Tuning a minibinder against geranylgeranylglyceryl phosphate synthase

The starting design is an 80-residue minibinder that lays its strands across a patch of helix and loop on geranylgeranylglyceryl phosphate synthase from Zunongwangia profunda. All structures and binding outcomes here are computed predictions, not measurements.

Target sequence: MPKILDAIIKASKINKKLLAVLIDPEKFATENYSYFIEKLPEAVTHIFVGGSTATTAQSEVCVDFIKTKTNLPVILFPGDKEQITEKADGILLLSLISGRNPEYLIEQHIKAVPKLLNAGLEIIPTGYLLLDGGNQSAVARVSKTKPIQQDEIELIRNTALAGAMLGKQLVYLEAGSGALIPVSEKVIAEVKRDLNIPLIVGGGIRNATQLKKAYKAGADLVVIGTAFENGEFK

Starting binder: MKYEFKDKKFSKDAKRVFNRFLKRMEKEGATELKMVDFKKKEKRPGELVPLKDGSHLFIVYRKKGKILYAKLYLIPKPKR

Here is the predicted structure of the unmutated complex.
Amino acid sequence: MPKILDAIIKASKINKKLLAVLIDPEKFATENYSYFIEKLPEAVTHIFVGGSTATTAQSEVCVDFIKTKTNLPVILFPGDKEQITEKADGILLLSLISGRNPEYLIEQHIKAVPKLLNAGLEIIPTGYLLLDGGNQSAVARVSKTKPIQQDEIELIRNTALAGAMLGKQLVYLEAGSGALIPVSEKVIAEVKRDLNIPLIVGGGIRNATQLKKAYKAGADLVVIGTAFENGEFK
Amino acid sequence: MKYEFKDKKFSKDAKRVFNRFLKRMEKEGATELKMVDFKKKEKRPGELVPLKDGSHLFIVYRKKGKILYAKLYLIPKPKR
């Protein structure tokens, strides 16, 4: 089994909760990431690298820098094929299955094949669902798709399950960067109930209370940003 | 050890900083420099050194015996 995916699946089976910090390569130079990475909470298990408009060069520098500071797995969370760098350990190969834009369902992947074949990255097929977080997310704007409203429980659940049936190895529920409302506990629980692959939740989770709610509802891995309020978190 | 910069993007300040780093590595036992591109999964040390123009020189390196392996990056100053 793939090394990164296998570890996530094993953690899910024993109810060991995982935590990723998302780092945007475009904003890397504007913040003191050296200090941030050195002070990551012990609970952090993964580093995700991705942004809406980062270049290949920005992504490469960012990943190399992170690898000088931590042994945690570094996984690309790319907005498009330009953010692929072989310096990472793996990539979430995202298909935006909440929308109907072929560019983000399959076309970006087709364009990325030449780069991915030779990158030596662990490729993790991921069903990516954009849910309404109370604001206009960068994902919605860039993809030109509408988020699914969080009260459309059956649509969200069936979309995630269809992704799993089609061969996705992870499902990622995304409320959006800067979301006012994270993915609700009800949505997480209803999706997790019948899902047989690990569940990732991200967007709008800013403190330990919100983090604990997501885990309790069934999230296997939660994604937080650099603005997360560490003071209550170990 | 000496390194002749071939990429014109490196300023005089960047060159001075890297040469100073090389002198320190020589004091720590390095006698040979090889410029490389590091691959994933390899843990390696790095230094981030501010430059006068607000950018940073980022030095990724690994010392194995007397050989110093290095890669250099320029990180531009933040946009407003």

The binder's Leu48, Phe58, Val60, Tyr73 and Ile75 cover the target's Phe28, Ala29, Val61, Asp64, Phe65 and Thr68. Alongside, a binder loop containing Asp37 through Arg44 reaches target Asp64, Lys87 and Gly120. Each step mutates the reference, meaning the best binder so far.

Problem. The backbone of binder Phe38 hydrogen-bonds to target Lys87. Does phenylalanine 38 to glutamine compromise predicted binding?

Solution. No, it roughly matches the reference, which stays. Gln38 only grazes Lys87. Binder Lys40 and Arg44 lose contacts while Lys39 and Lys41 gain others, so the changes may cancel.

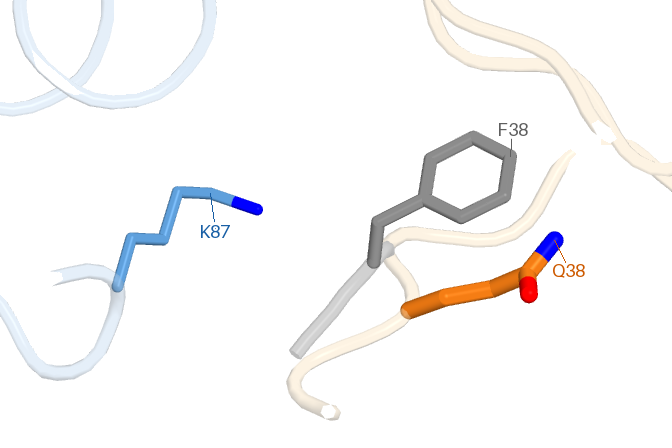
Phenylalanine 38 to glutamine beside target Lys87, with the old side chain gray, the new one orange and target residues blue. Throughout, dashed lines are the polar contacts of just the one model drawn; a bond that most other predictions lack is treated as absent in the text.

Problem. Binder Phe58 rests against target Asp64 and Phe65. Does phenylalanine 58 to valine do anything to binding at all?

Solution. Yes, it greatly strengthens predicted binding and becomes the reference. Val58 meets target Val61 and Phe65, the backbone of binder Gly46 bonds to target Lys69, and binder His56 reaches target Ala29. Removing the bulky ring probably lets the strands settle closer.

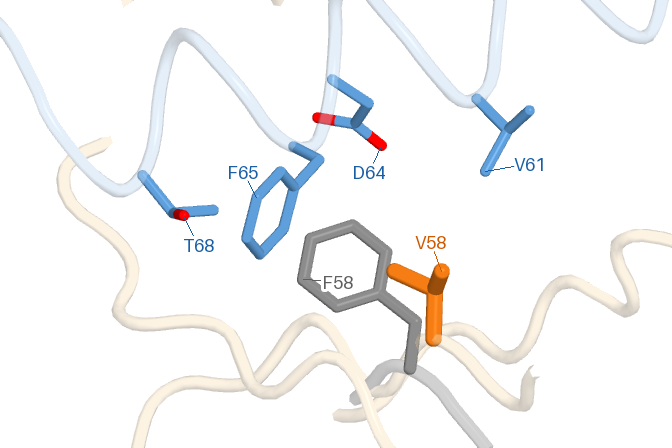
Phenylalanine 58 to valine among target Val61, Asp64, Phe65 and Thr68.

Problem. Binder Lys40 lies along target Lys87 and hydrogen-bonds to the target backbone at Ala88 and Gly120. If the binder carried lysine 40 to tyrosine, would binding get stronger?

Solution. No, it is predicted to weaken sharply, and the mutation is dropped. Tyr40 contacts target Lys67 and Asp89, hydrogen-bonding to the latter. Binder Lys39 and Lys79 gain salt bridges, but these apparently cannot replace a positive group held by backbone oxygens.

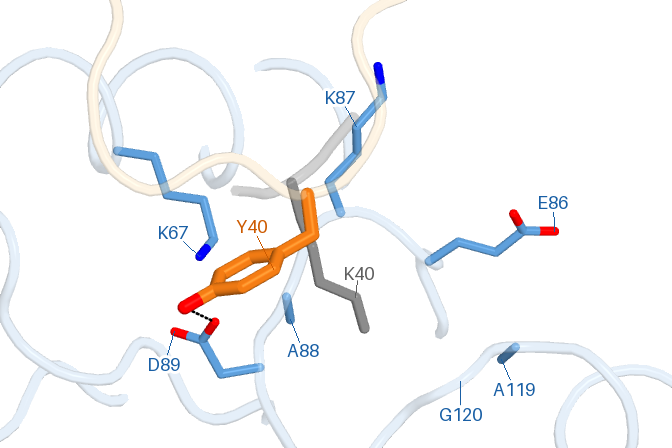
Lysine 40 to tyrosine near target Lys67, Lys87, Asp89 and Gly120.

Problem. Lys40 therefore keeps its bonds to target Ala88 and Gly120. Would the lysine 40 to glutamate variant bind more tightly or more loosely than the reference?

Solution. Far more loosely, by prediction, so lysine stays. Glu40 finds no lasting partner, and binder Gly46, His56 and Val58 each lose a contact, although Lys39 and Lys41 gain some. A carboxylate cannot donate hydrogen bonds to backbone oxygens, which likely explains the loss.

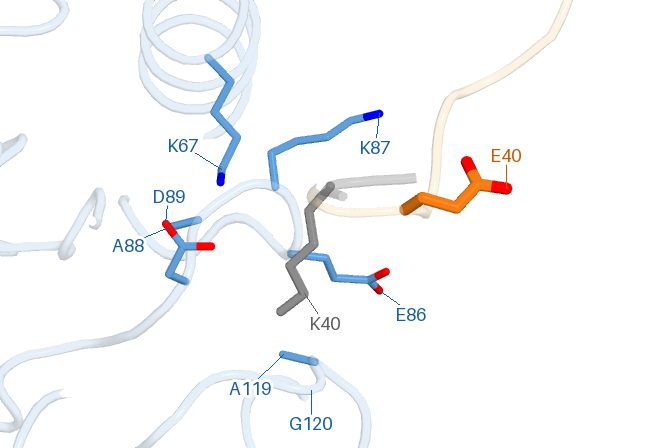
Lysine 40 to glutamate near target Glu86, Ala88, Asp89 and Gly120.

Problem. Binder Gly46 bonds to target Lys69, Val60 touches target Thr68, and Ile75 covers target Phe28, Ala29 and Val61. In your view, do glycine 46 to threonine, valine 60 to leucine and isoleucine 75 to methionine make the binder stick better?

Solution. No, predicted binding is much worse, and all three are discarded. The binder can no longer be placed reliably, so its contacts cannot explain the result. Crowding is possible, but no single mutation can be blamed.

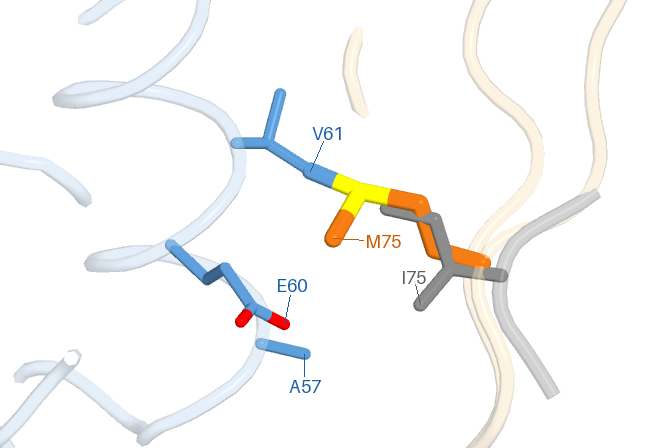
Isoleucine 75 to methionine near target Ala57, Glu60 and Val61, with the old binder overlaid on the new pose.

Problem. Binder Gly46 reaches target Lys69 through its backbone. Could glycine 46 to tyrosine weaken the interaction?

Solution. Yes, the prediction is a severe weakening, so glycine stays. The binder's placement is again uncertain. This position may lack room for a large side chain, or need a backbone shape that glycine adopts most easily.

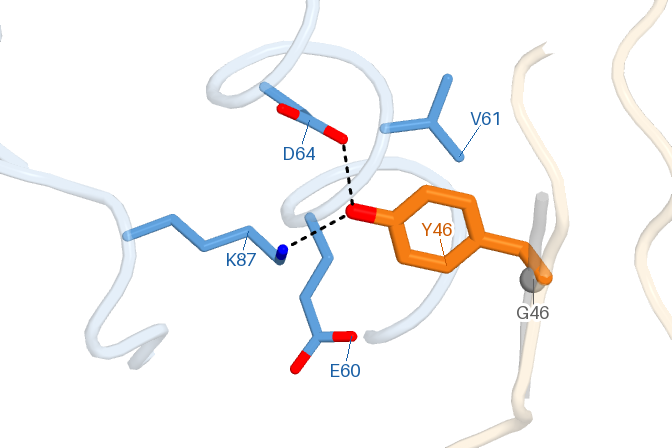
Glycine 46 to tyrosine near target Glu60, Val61, Asp64 and Lys87, with the old binder overlaid on the new pose.

Problem. Binder Lys40 donates hydrogen bonds to target Ala88 and Gly120. Does lysine 40 to arginine compromise binding?

Solution. No, predicted binding is about equal, and the reference is unchanged. Arg40 bonds to the target backbone at Glu86, Ala88, Ala119 and Gly120. The wider network brings no clear gain, suggesting that either long, positive side chain serves.

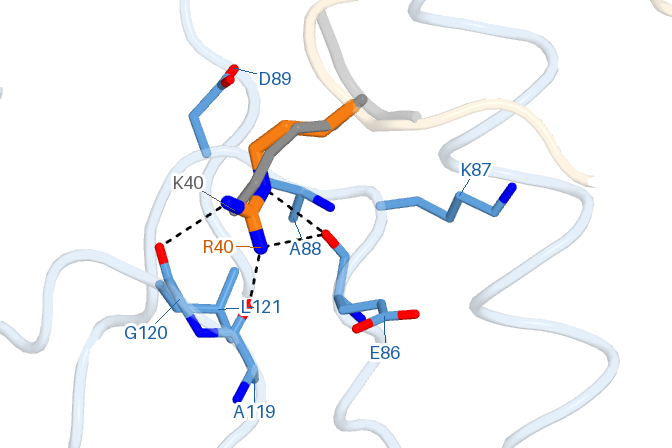
Lysine 40 to arginine among target Glu86, Ala88, Ala119 and Gly120.

Problem. Binder Lys40 holds that same site, Pro45 brushes target Thr68, and Val58 meets target Val61 and Phe65. Do lysine 40 to arginine, proline 45 to asparagine and valine 58 to leucine together do anything to binding?

Solution. Yes, they strengthen predicted binding, and all three enter the reference. Arg40 forms its wider network, Asn45 only brushes Thr68, and Leu58 rests on Phe65. Binder Arg44 gains contact with target Thr68, while Gly46 loses its bond to target Lys69. Arginine alone is neutral, so the gain seems to need at least one of the other mutations.

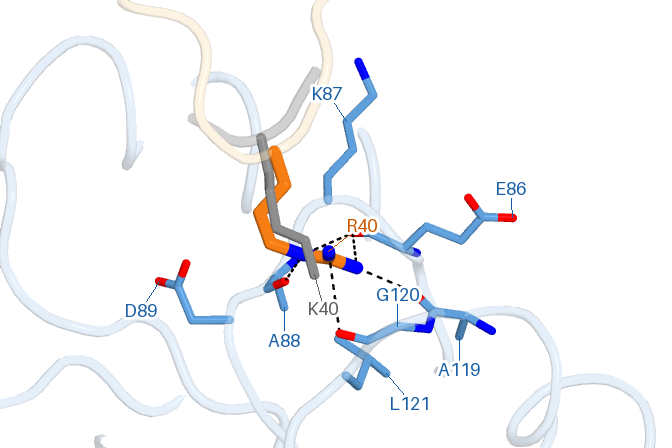
Lysine 40 to arginine beside target Glu86, Lys87, Ala88, Ala119 and Gly120.

Problem. Binder Ala30 has no regular target partner, Lys41 sits near the similarly charged target Lys3, and His56 touches target Ala29. With alanine 30 to asparagine, lysine 41 to aspartate and histidine 56 to threonine, would binding get stronger?

Solution. No, it is expected to stay about the same, and none is kept. Neither Asn30 nor Thr56 engages the target steadily. Asp41 lies near target Asp89, perhaps swapping one repulsion for another.

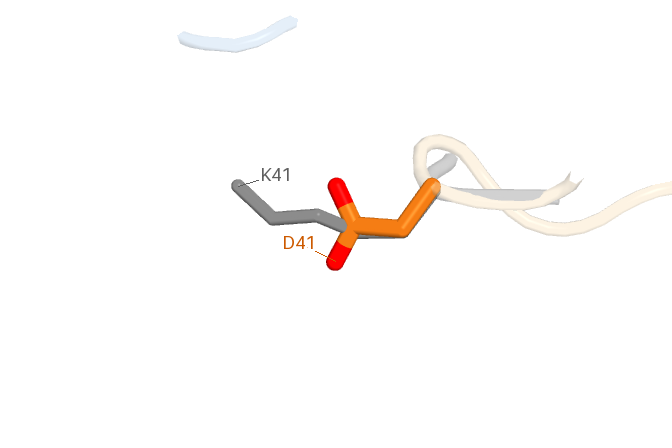
Lysine 41 to aspartate, with no target residue close enough to draw.

Problem. Binder Asn19 and Pro50 make no lasting target contact, and Lys41 remains near target Lys3. Would a variant with asparagine 19 to tyrosine, lysine 41 to aspartate and proline 50 to lysine bind more tightly or more loosely?

Solution. Slightly more tightly, as computed, and it becomes the reference. Tyr19 and Lys50 find no steady partners, Asp41 again neighbors target Asp89, and binder Ile75 regains contact with target Ala29. These contacts do not clearly explain the small gain.

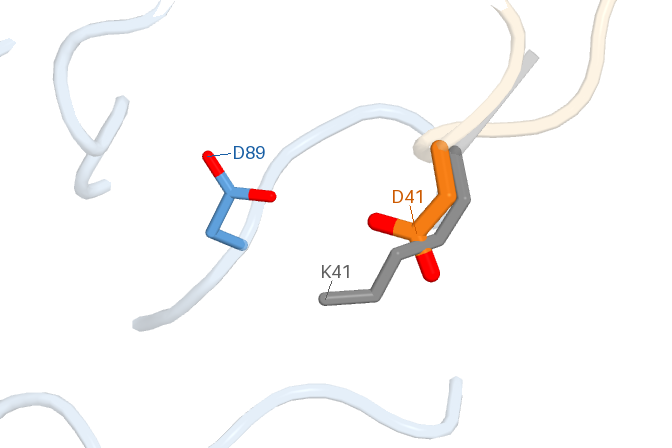
Lysine 41 to aspartate near target Asp89.

Problem. Binder His56 leans on target Ala29. Would you say histidine 56 to tryptophan makes the binder stick better?

Solution. No, predicted binding stays roughly where it is, and histidine remains. Trp56 keeps Ala29 and, along with binder Leu48, reaches target Tyr33. This extra contact may be too peripheral to matter.

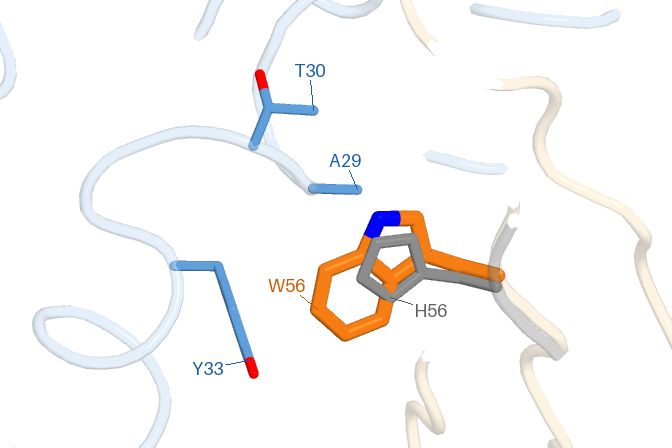
Histidine 56 to tryptophan beside target Ala29, Thr30 and Tyr33.

Problem. Binder Arg40 bonds to target Glu86, Ala88, Ala119 and Gly120, Asp41 neighbors target Asp89, and Leu48 touches target Ala29 and Phe65. Could arginine 40 to glutamine, aspartate 41 to lysine and leucine 48 to phenylalanine weaken the interaction?

Solution. Yes, they are predicted to weaken it and are set aside. Gln40 keeps the bonds to Ala88 and Gly120 but loses those to Glu86 and Ala119. Lys41 returns near target Lys3, Phe48 adds target Phe28, and binder His56 and Ile75 leave target Ala29. Losing the charge at position 40 is a plausible cause, though this step does not isolate it.

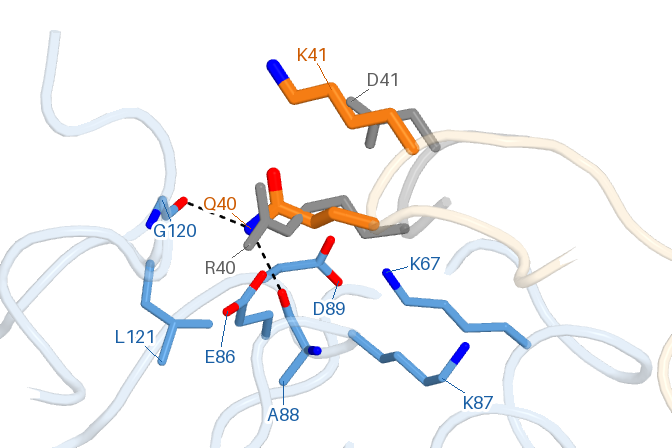
Arginine 40 to glutamine and aspartate 41 to lysine near target Lys67, Glu86, Ala88, Asp89 and Gly120.

Problem. Binder His56 still touches target Ala29. Does histidine 56 to threonine, on its own, compromise binding?

Solution. No, its predicted binding about matches the reference, which stands. Thr56 has no consistent target contact, and binder Leu48 also lets go of Ala29. With larger and smaller residues both tolerated, position 56 seems to contribute little.

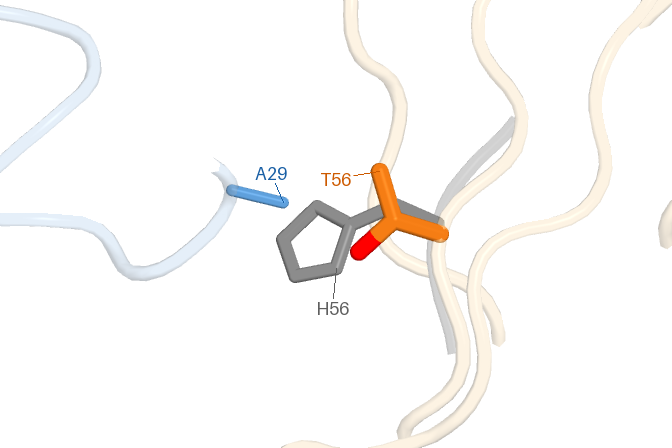
Histidine 56 to threonine beside target Ala29.

Problem. Binder Arg44 forms a salt bridge with target Asp64 and lies across target Lys67 and Thr68, near Lys87. Does arginine 44 to leucine do anything to binding?

Solution. Yes, it greatly weakens predicted binding, so arginine stays. Leu44 still touches Lys67 and Thr68 but cannot pair with Asp64. Since that packing survives, the missing salt bridge is the likely cause.

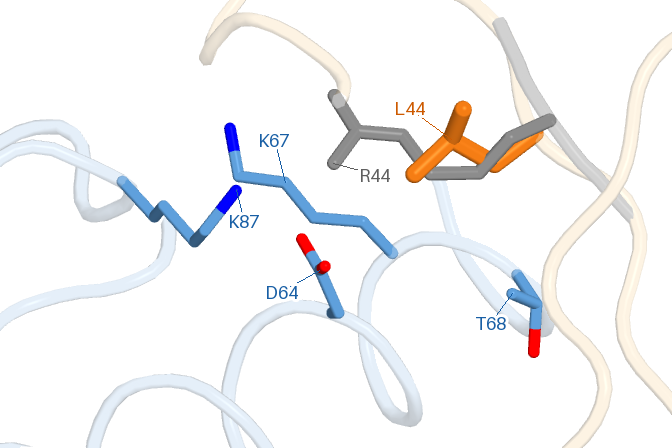
Arginine 44 to leucine among target Asp64, Lys67, Thr68 and Lys87.

The best design overall carries Tyr19, Arg40, Asp41, Asn45, Lys50 and Leu58. Its interface is modelled with confidence, and it is predicted to bind far better than the start.

Final binder: MKYEFKDKKFSKDAKRVFYRFLKRMEKEGATELKMVDFKRDEKRNGELVKLKDGSHLLIVYRKKGKILYAKLYLIPKPKR

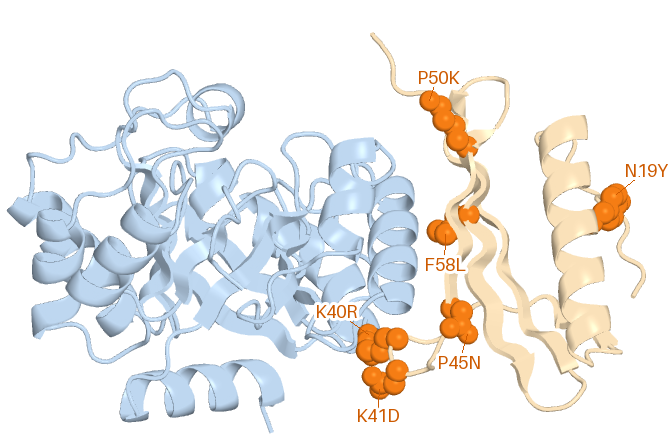
The final complex, with the target pale blue, the binder pale orange and side chains that differ from the start as orange spheres.

For this target, the predictions favor two positive anchors on the binder: lysine or arginine at 40, facing the target backbone around Ala88 and Gly120, and arginine at 44, paired with target Asp64. Beside them, binder Leu48, Val60, Tyr73 and Ile75 supply a largely hydrophobic face, although their individual contributions are untested. That face does best with a modest aliphatic residue at 58, valine or leucine, against target Phe65. Binder position 56 is permissive, while Gly46 is safest left alone. The predictions argue against phenylalanine at 58, tyrosine at 46, tyrosine or glutamate at 40, and trading the charge at 44 for a purely hydrophobic side chain.